Nanobody Design Against a Weissella ASCH Domain-Containing Protein

The nanobody covers a stretch of beta strands on an ASCH domain-containing protein from Weissella, together with flanking helices and an acidic loop. Nothing here has been made or assayed, so the structures and binding effects are all predictions.

Target sequence: MTPVVIDELAELVVKDKKVGTTSAVSLYEHDEPMPYVGALSIVLNSAEQPVAVIEATQVEKIRFDDVTPEHARLEGEGDLSLSYWRQVHKDIFESLFQGELGRPFNGDELVIFETFKRVF

Starting nanobody: EVQLVESGGGVVQPGGSLRLSCAASGFTFSNFNMSWVRQAPGKGPEWVSSISKGGDETLYADSVKGRFTISRDNSKNTLYLQMNSLRPEDTALYYCAKEDRSLLPKLYSSQGTLVTVSS

The predicted pose of the binder on its target:
């Protein structure tokens, strides 16, 4: 992910336009923590500087192909459409799976969707 | 479930010292870089210091260099921040923090411990 994209995502969070984020279950190590409701997080810009504090309000584990238009809207990116969301996230996860796992990504993969509120 | 629990905060006079501890559980502590982040009243969060997973590389914000020392004890799953020569501007809620796997770059954070520097 480029520095420009990182800064754009951070700005969307600061402006309360982005209230959701996604990770892929297969990219977690066995003993690596997964998100939980109530967890606080500190959002970073491309210079790794904090810009916001958020609190997870909902955590869902769902198939990539089962992500909904509402999830895409909450993620707050692009035109907010599911088709935009799917294209961007498929491209990103395909790259990460190939680079980190050496295997393809497909729509049956489980993702974790976090909904959050900014508390600062 | 990840838990990061701080202790050592409190009220101290300018020029004083405090040592913060952060006990980690629910993950393999020695596999992760760790950070301290602080937030002064009415202000945004500010990065303070980071330490590599092995403890051999440390980084500090300019505002704390020479006064603060980050360390870790991987056998006790504990992160530390030694704060010396404290100033009123160091008054803040201090968080220990761990990176996560979200596509949004962010750190999982503790609840924080309050440090107040006042006479």

Numbering runs sequentially along each chain, with no antibody scheme applied. Each round changes the baseline, the best design so far. Changed residues are always the binder's, and the residues they touch are the target's.

1. Asp100Glu and Tyr108Asp alter an acid near target Glu114 and a ring resting on Pro35 and Ala39. The pair is predicted to be severely damaging. Binder Glu100 hydrogen-bonds to Ser41 but remains near Glu114, while Asp108 only grazes the target. Lost packing and unrelieved repulsion may both contribute.

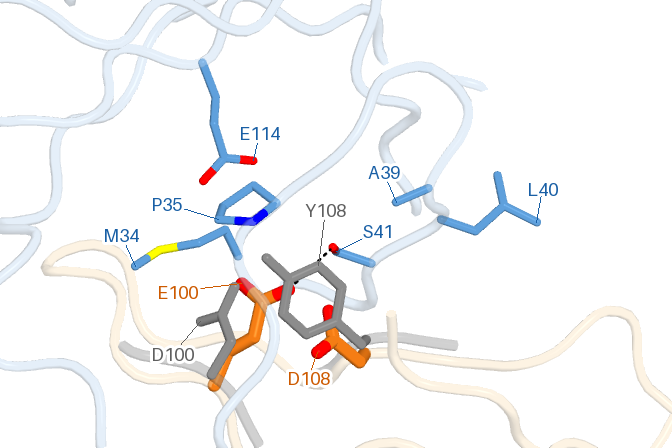
Asp100Glu and Tyr108Asp near target Pro35, Ala39 and Glu114, with old side chains gray, new ones orange and target residues blue. Each close-up shows one of several predicted models, with close polar atoms joined by dashes; the text goes by what most predictions agree on, which may be fewer bonds.

2. Arg101Ile and Pro105Val replace an arginine salt-bridged to target Glu29 and Glu32 and a proline against Ile6. Predicted binding is much weaker. Ile101 lies against Leu27 and Tyr28, and Val105 adds packing with Leu44. The missing salt bridges are a plausible cause, though neither change is isolated.

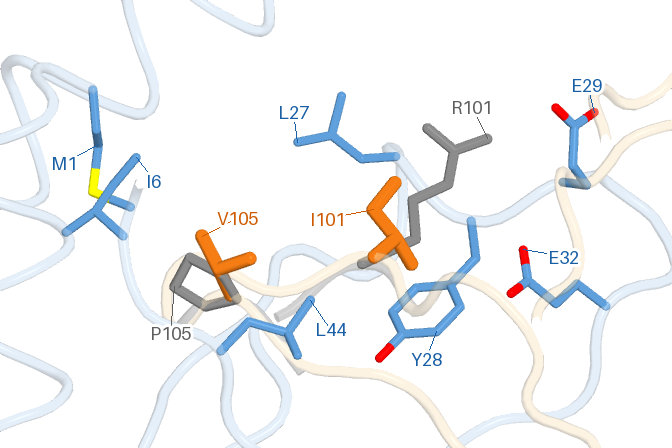
Arg101Ile and Pro105Val with target Ile6, Tyr28, Glu29, Glu32 and Leu44.

3. Leu104Ser and Pro105Leu change that proline and a leucine nestled among target Leu9, Val13, Lys18, Thr21, Val43 and Phe116. The modelled interface deteriorates sharply. The binder cannot be placed reliably, so its contacts are unknown, but serine is probably too small and polar for this largely hydrophobic pocket.

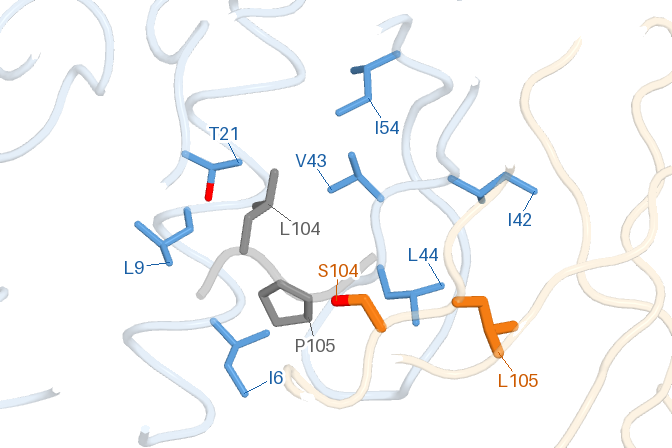
Leu104Ser and Pro105Leu laid onto the baseline pose, near target Ile6, Leu9 and Val43.

4. Lys106Trp replaces a lysine that lies along target Val43 and Ile54, hydrogen-bonds to Ser41 and forms a salt bridge with Glu114. It is predicted to be strongly deleterious. The indole packs against Thr21, Val43, Ile54 and Phe116, which apparently cannot compensate for the lost polar interactions.

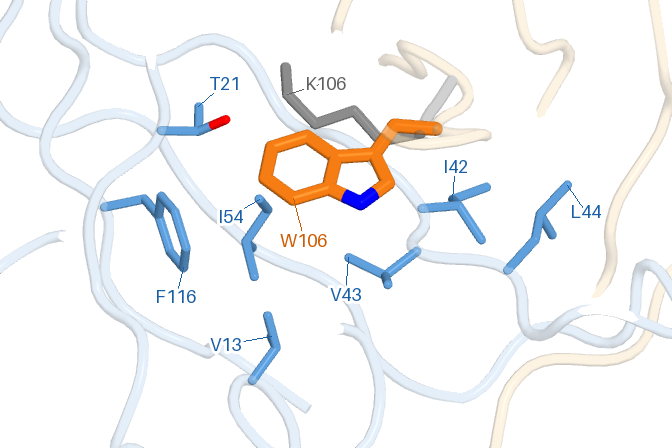
Lys106Trp among target Thr21, Val43, Ile54 and Phe116.

5. Arg101Ser and Leu104Arg change the partner of target Glu29 and Glu32 and the pocket leucine. They are predicted to impair binding greatly. The binder shifts, with Ser101 hydrogen-bonding to Glu32 and the Leu27 backbone, and Arg104 lying against Ser41. The pocket probably disfavors a charge, and the lost salt bridges may add to the cost.

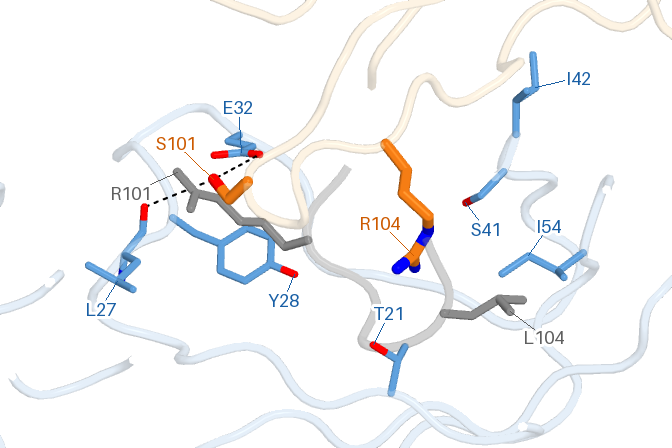
Arg101Ser and Leu104Arg near target Leu27, Glu32 and Ser41, with the old binder laid onto the new pose.

6. Lys106Glu reverses the charge facing target Glu114. Predicted binding is far weaker. No dependable binding arrangement emerges, but turning an ion pair into neighboring acids is a likely explanation.

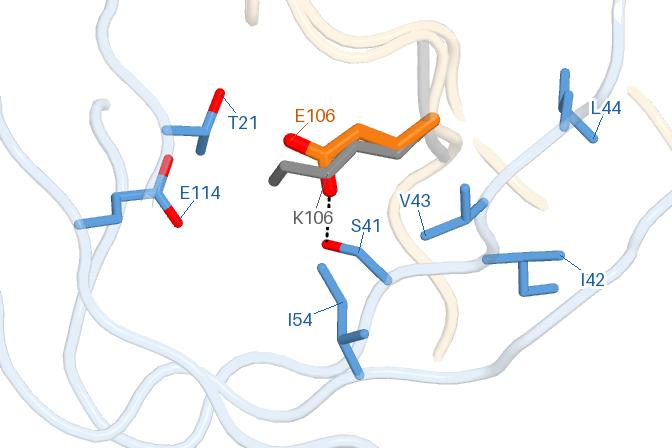
Lys106Glu with target Ser41, Val43, Ile54 and Glu114.

7. Leu103Val shortens a residue that touches target Ile92 and Phe93 and pairs its backbone with Thr22. The change is predicted to be beneficial and joins the baseline. Val103 keeps those contacts and adds Met1, while binder Ser102 exchanges its hydrogen bond to Thr21 for packing. A compact, beta-branched residue may suit this strand-like pairing.

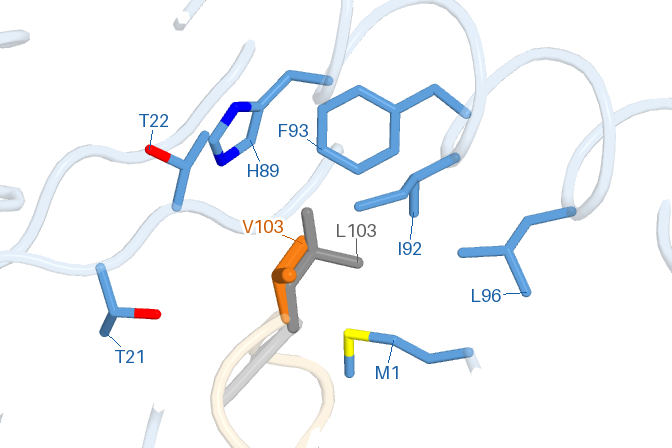
Leu103Val beside target Met1, Thr22, Ile92 and Phe93.

8. Phe27Arg and Pro105Tyr replace a ring on target Pro33 and a proline that touches Met1 and Ile6 and pairs with the Leu44 backbone. The modelled interface improves, and both are carried forward. Arg27 forms a salt bridge with Asp31. Tyr105 keeps the backbone bond, packs against Ile6, Leu44 and Glu48, and hydrogen-bonds to Glu48. Charge matching, broader packing or both could be responsible.

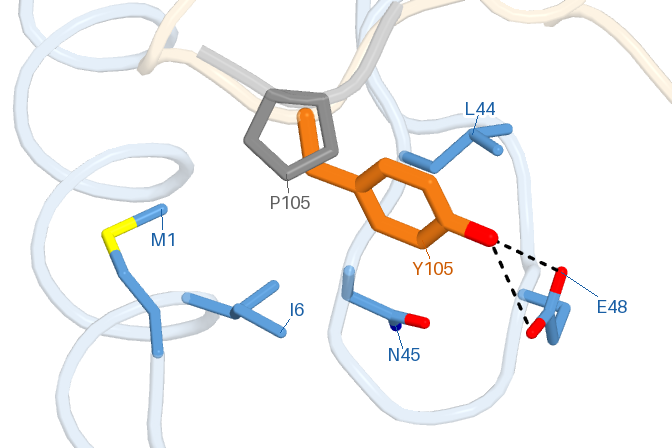
Pro105Tyr with target Ile6, Leu44 and Glu48.

9. Ser102Gly and Val103Ile alter the serine against target Thr21 and the valine against Met1, Ile92 and Phe93. Together they are predicted to be highly damaging. Ile103 keeps valine's partners, but Gly102 makes little contact and binder Leu104 loses its backbone bond to Thr21. Glycine may loosen the loop, or the larger isoleucine may displace it.

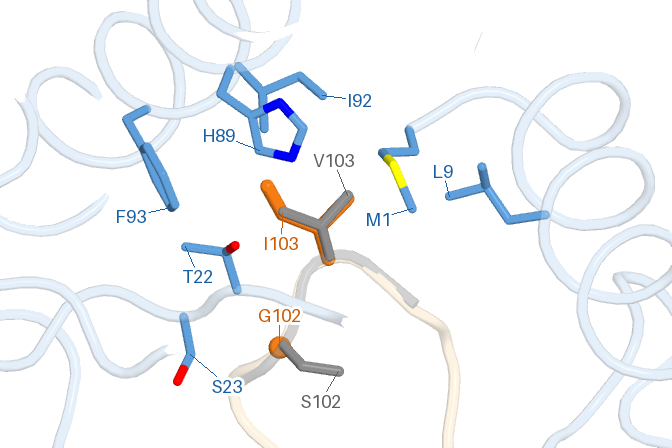
Ser102Gly and Val103Ile near target Thr22, Ser23, Ile92 and Phe93.

10. Leu104Asn and Lys106Val change the pocket leucine and the partner of target Glu114. Predicted binding is much weaker. In a shifted pose, Asn104 pairs with the backbone of Leu44 and Val106 with that of Ile42, previously the partners of binder positions 105 and 107. The loop seems to slip out of register without its anchoring side chains.

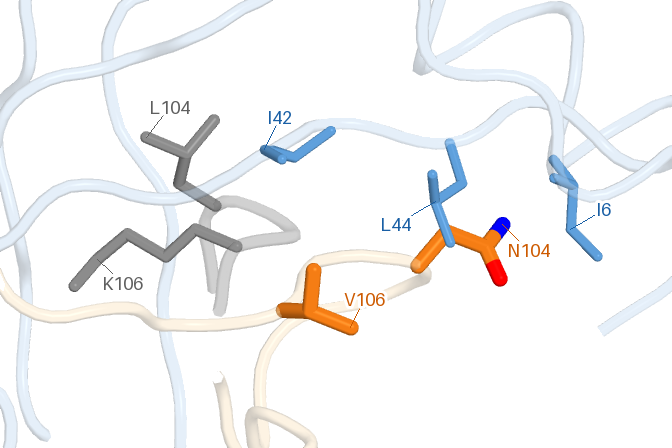
Leu104Asn and Lys106Val with target Ile6, Ile42 and Leu44, the old binder laid onto the new pose.

11. Lys106Arg offers target Ser41 and Glu114 a different positive group. It is predicted to impair binding severely. Arginine keeps the hydrogen bond and salt bridge but loses the packing against Val43 and Ile54. Charge alone appears insufficient, and the fit of lysine's slender chain probably matters too.

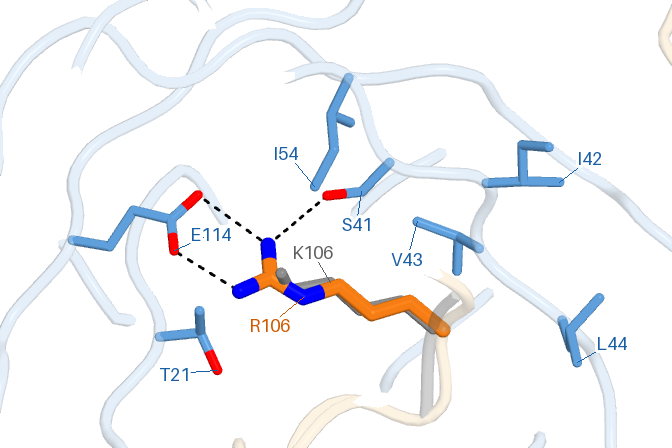
Lys106Arg beside target Ser41, Val43, Ile54 and Glu114.

12. Lys98Phe and Ser102Tyr replace a lysine that touches target Pro33 and now pairs with Glu32, and the serine against Thr21. The combination is predicted to be strongly deleterious. The binder's placement is too uncertain to read contacts, though a lost ion pair and crowding near Thr21 are both plausible.

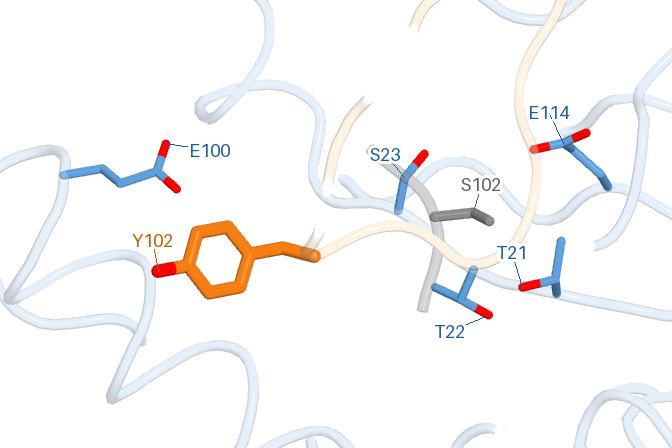
Ser102Tyr laid onto the baseline pose, near target Thr21, Thr22 and Ser23.

13. Leu104Phe and Leu107Thr change the pocket residue and a leucine that rests on target Leu44 and pairs with the Ile42 backbone. The modelled interface deteriorates greatly. Phe104 misses Leu9 and Phe116, Thr107 scarcely meets the target, and binder Val103 loses its bond to Thr22. An ill-fitting ring or the smaller, polar threonine could each upset the backbone pairing.

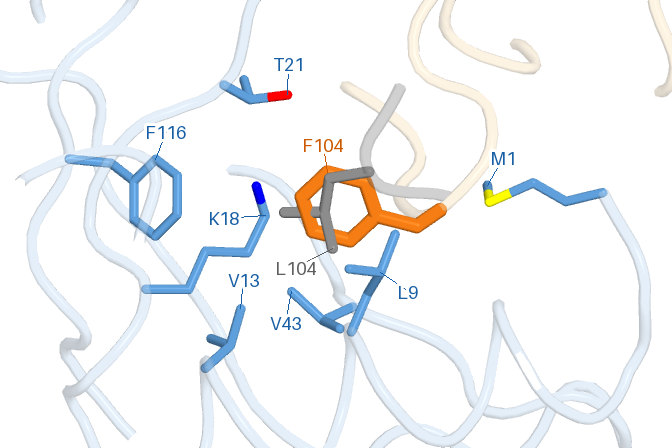
Leu104Phe among target Leu9, Val13, Lys18, Val43 and Phe116.

14. Val103His puts an imidazole where valine meets target Met1, Ile92 and Phe93. Predicted binding is weaker. His103 reaches Leu9 and hydrogen-bonds to Glu77, but gives up Phe93 and the Thr22 backbone bond. This site seems to prefer a small hydrophobic side chain.

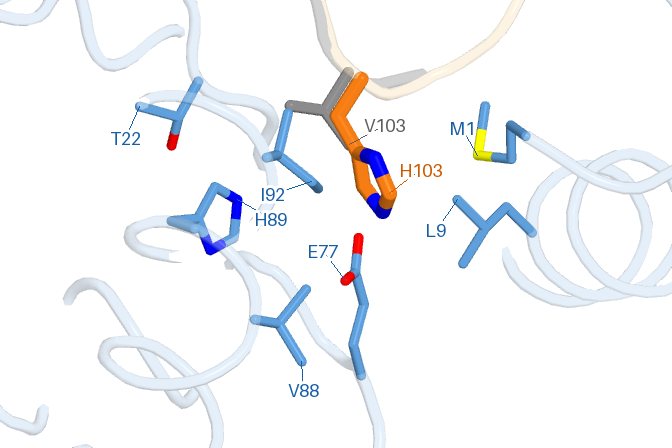
Val103His with target Leu9, Thr22, Glu77 and Ile92.

15. Asn31His and Phe32Trp alter an asparagine hydrogen-bonded to target Glu29 and a ring against Glu32. The pair is predicted to be advantageous and enters the baseline. His31 preserves the Glu29 contacts and Trp32 spans Glu32 and Pro33, although binder Tyr105 loses its hydrogen bond to Glu48. Wider coverage of the acidic loop may explain the gain, which cannot be assigned to either change alone.

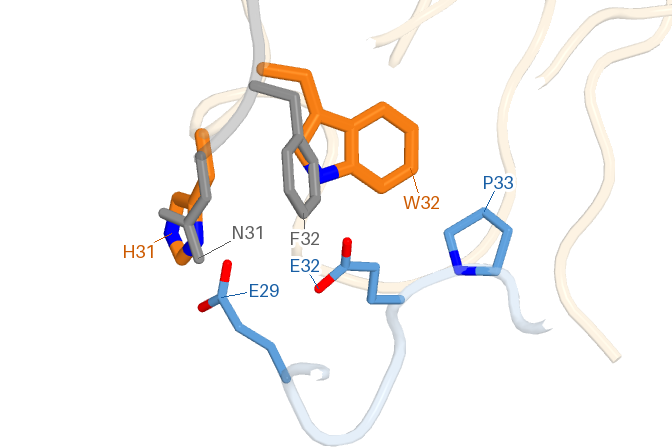
Asn31His and Phe32Trp against target Glu29, Glu32 and Pro33.

16. Asp100Glu, now alone, lengthens the acid near target Glu114. It is predicted to impair binding. The hydrogen bond to Ser41 forms again, but the like charges stay close and outlying contacts, including binder Tyr95 with Ile42, disappear. The larger loss in round 1 suggests that Tyr108Asp carries its own cost, although the baselines differ.

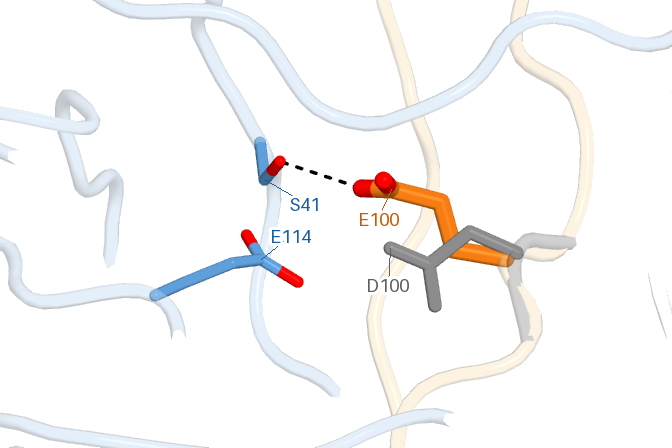
Asp100Glu beside target Ser41 and Glu114.

17. Gly26Leu and Asp100Glu change a glycine that just brushes target Asp31 and the same acid near Glu114. The modelled interface deteriorates. Leu26 covers Asp31, Glu32 and Pro33, while binder Val2 loses Asp31 and Pro33. The leucine may merely take over existing packing without offsetting the glutamate, which sits as in round 16.

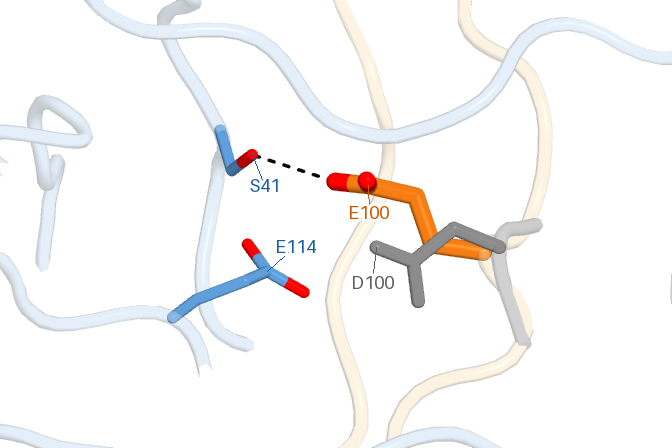
Asp100Glu with target Ser41 and Glu114.

18. Leu107Ala and Tyr108His replace the leucine on target Leu44 and a tyrosine now resting on Pro33 and Tyr36. They are predicted to be deleterious. Ala107 keeps only its backbone bond to Ile42, and His108 only the Tyr36 contact. Thinner packing at one or both positions is the likely cause.

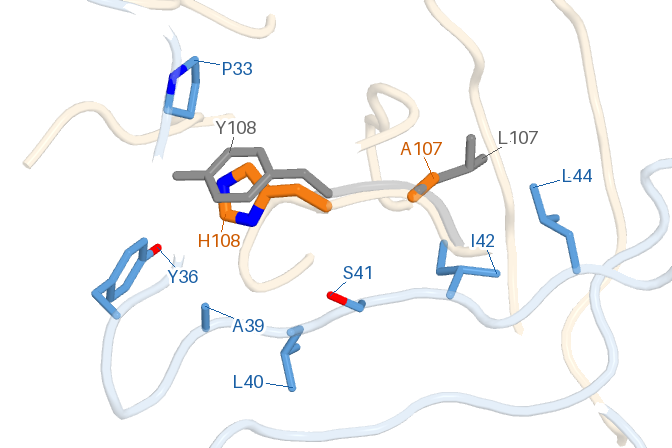
Leu107Ala and Tyr108His near target Pro33, Tyr36, Ile42 and Leu44.

19. Lys106Ile puts a branched hydrocarbon where lysine meets target Ser41, Val43, Ile54 and Glu114. Predicted binding is far weaker. Ile106 touches Ser41, Ile42 and Val43 but makes neither the hydrogen bond nor the salt bridge, again suggesting that this site needs charge and shape together.

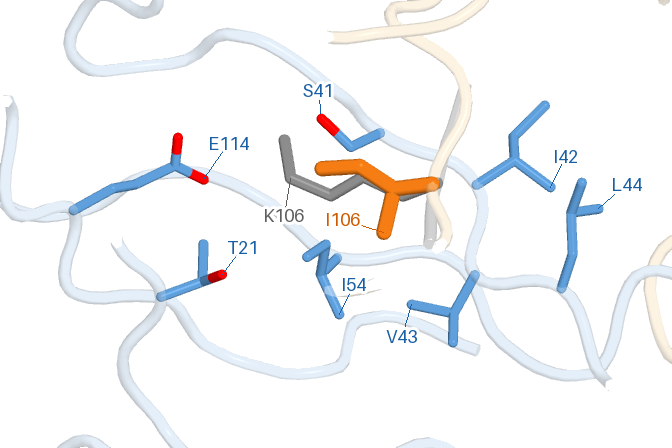
Lys106Ile among target Ser41, Ile42, Val43 and Glu114.

The best design is the baseline from round 15, carrying Phe27Arg, Asn31His, Phe32Trp, Leu103Val and Pro105Tyr. Its predicted binding is far stronger than the starting nanobody's, and its interface is modelled with confidence.

Final sequence: EVQLVESGGGVVQPGGSLRLSCAASGRTFSHWNMSWVRQAPGKGPEWVSSISKGGDETLYADSVKGRFTISRDNSKNTLYLQMNSLRPEDTALYYCAKEDRSVLYKLYSSQGTLVTVSS

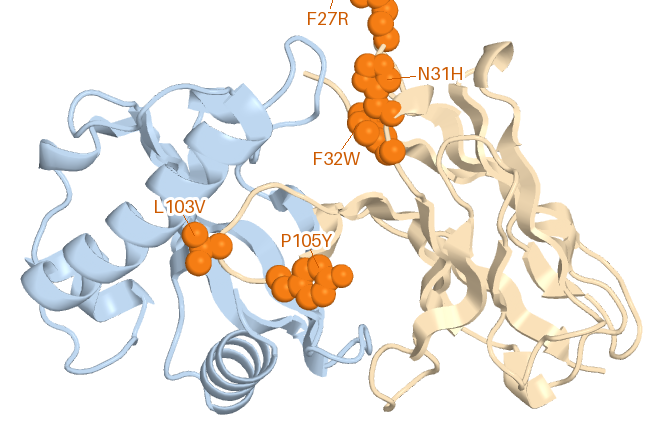
The final complex, with the target pale blue, the binder pale orange and side chains that differ from the start as orange spheres.

The predictions favor a binder whose CDR3 loop and adjoining residues pair backbone to backbone with target Thr22, Leu44, Ile42 and Leu40, through positions 103, 105, 107 and 109. The clearest side-chain preferences are a compact valine at 103 and lysine at 106, which combines hydrophobic packing with a salt bridge to target Glu114. Paired changes also suggest keeping binder Leu104 in its pocket, Ser102 against target Thr21, and substantial side chains such as Tyr105, Leu107 and Tyr108. Over the target's acidic loop, the favored design presents positive charges at 27, 98 and 101, a hydrogen-bonding residue at 31 and a broad aromatic at 32.

The predictions argue against replacing binder Lys106, even with arginine, lengthening Asp100 or putting histidine at 103. Less directly, they disfavor polar or bulkier residues at 104, and any new contact that comes at the expense of the backbone pairing.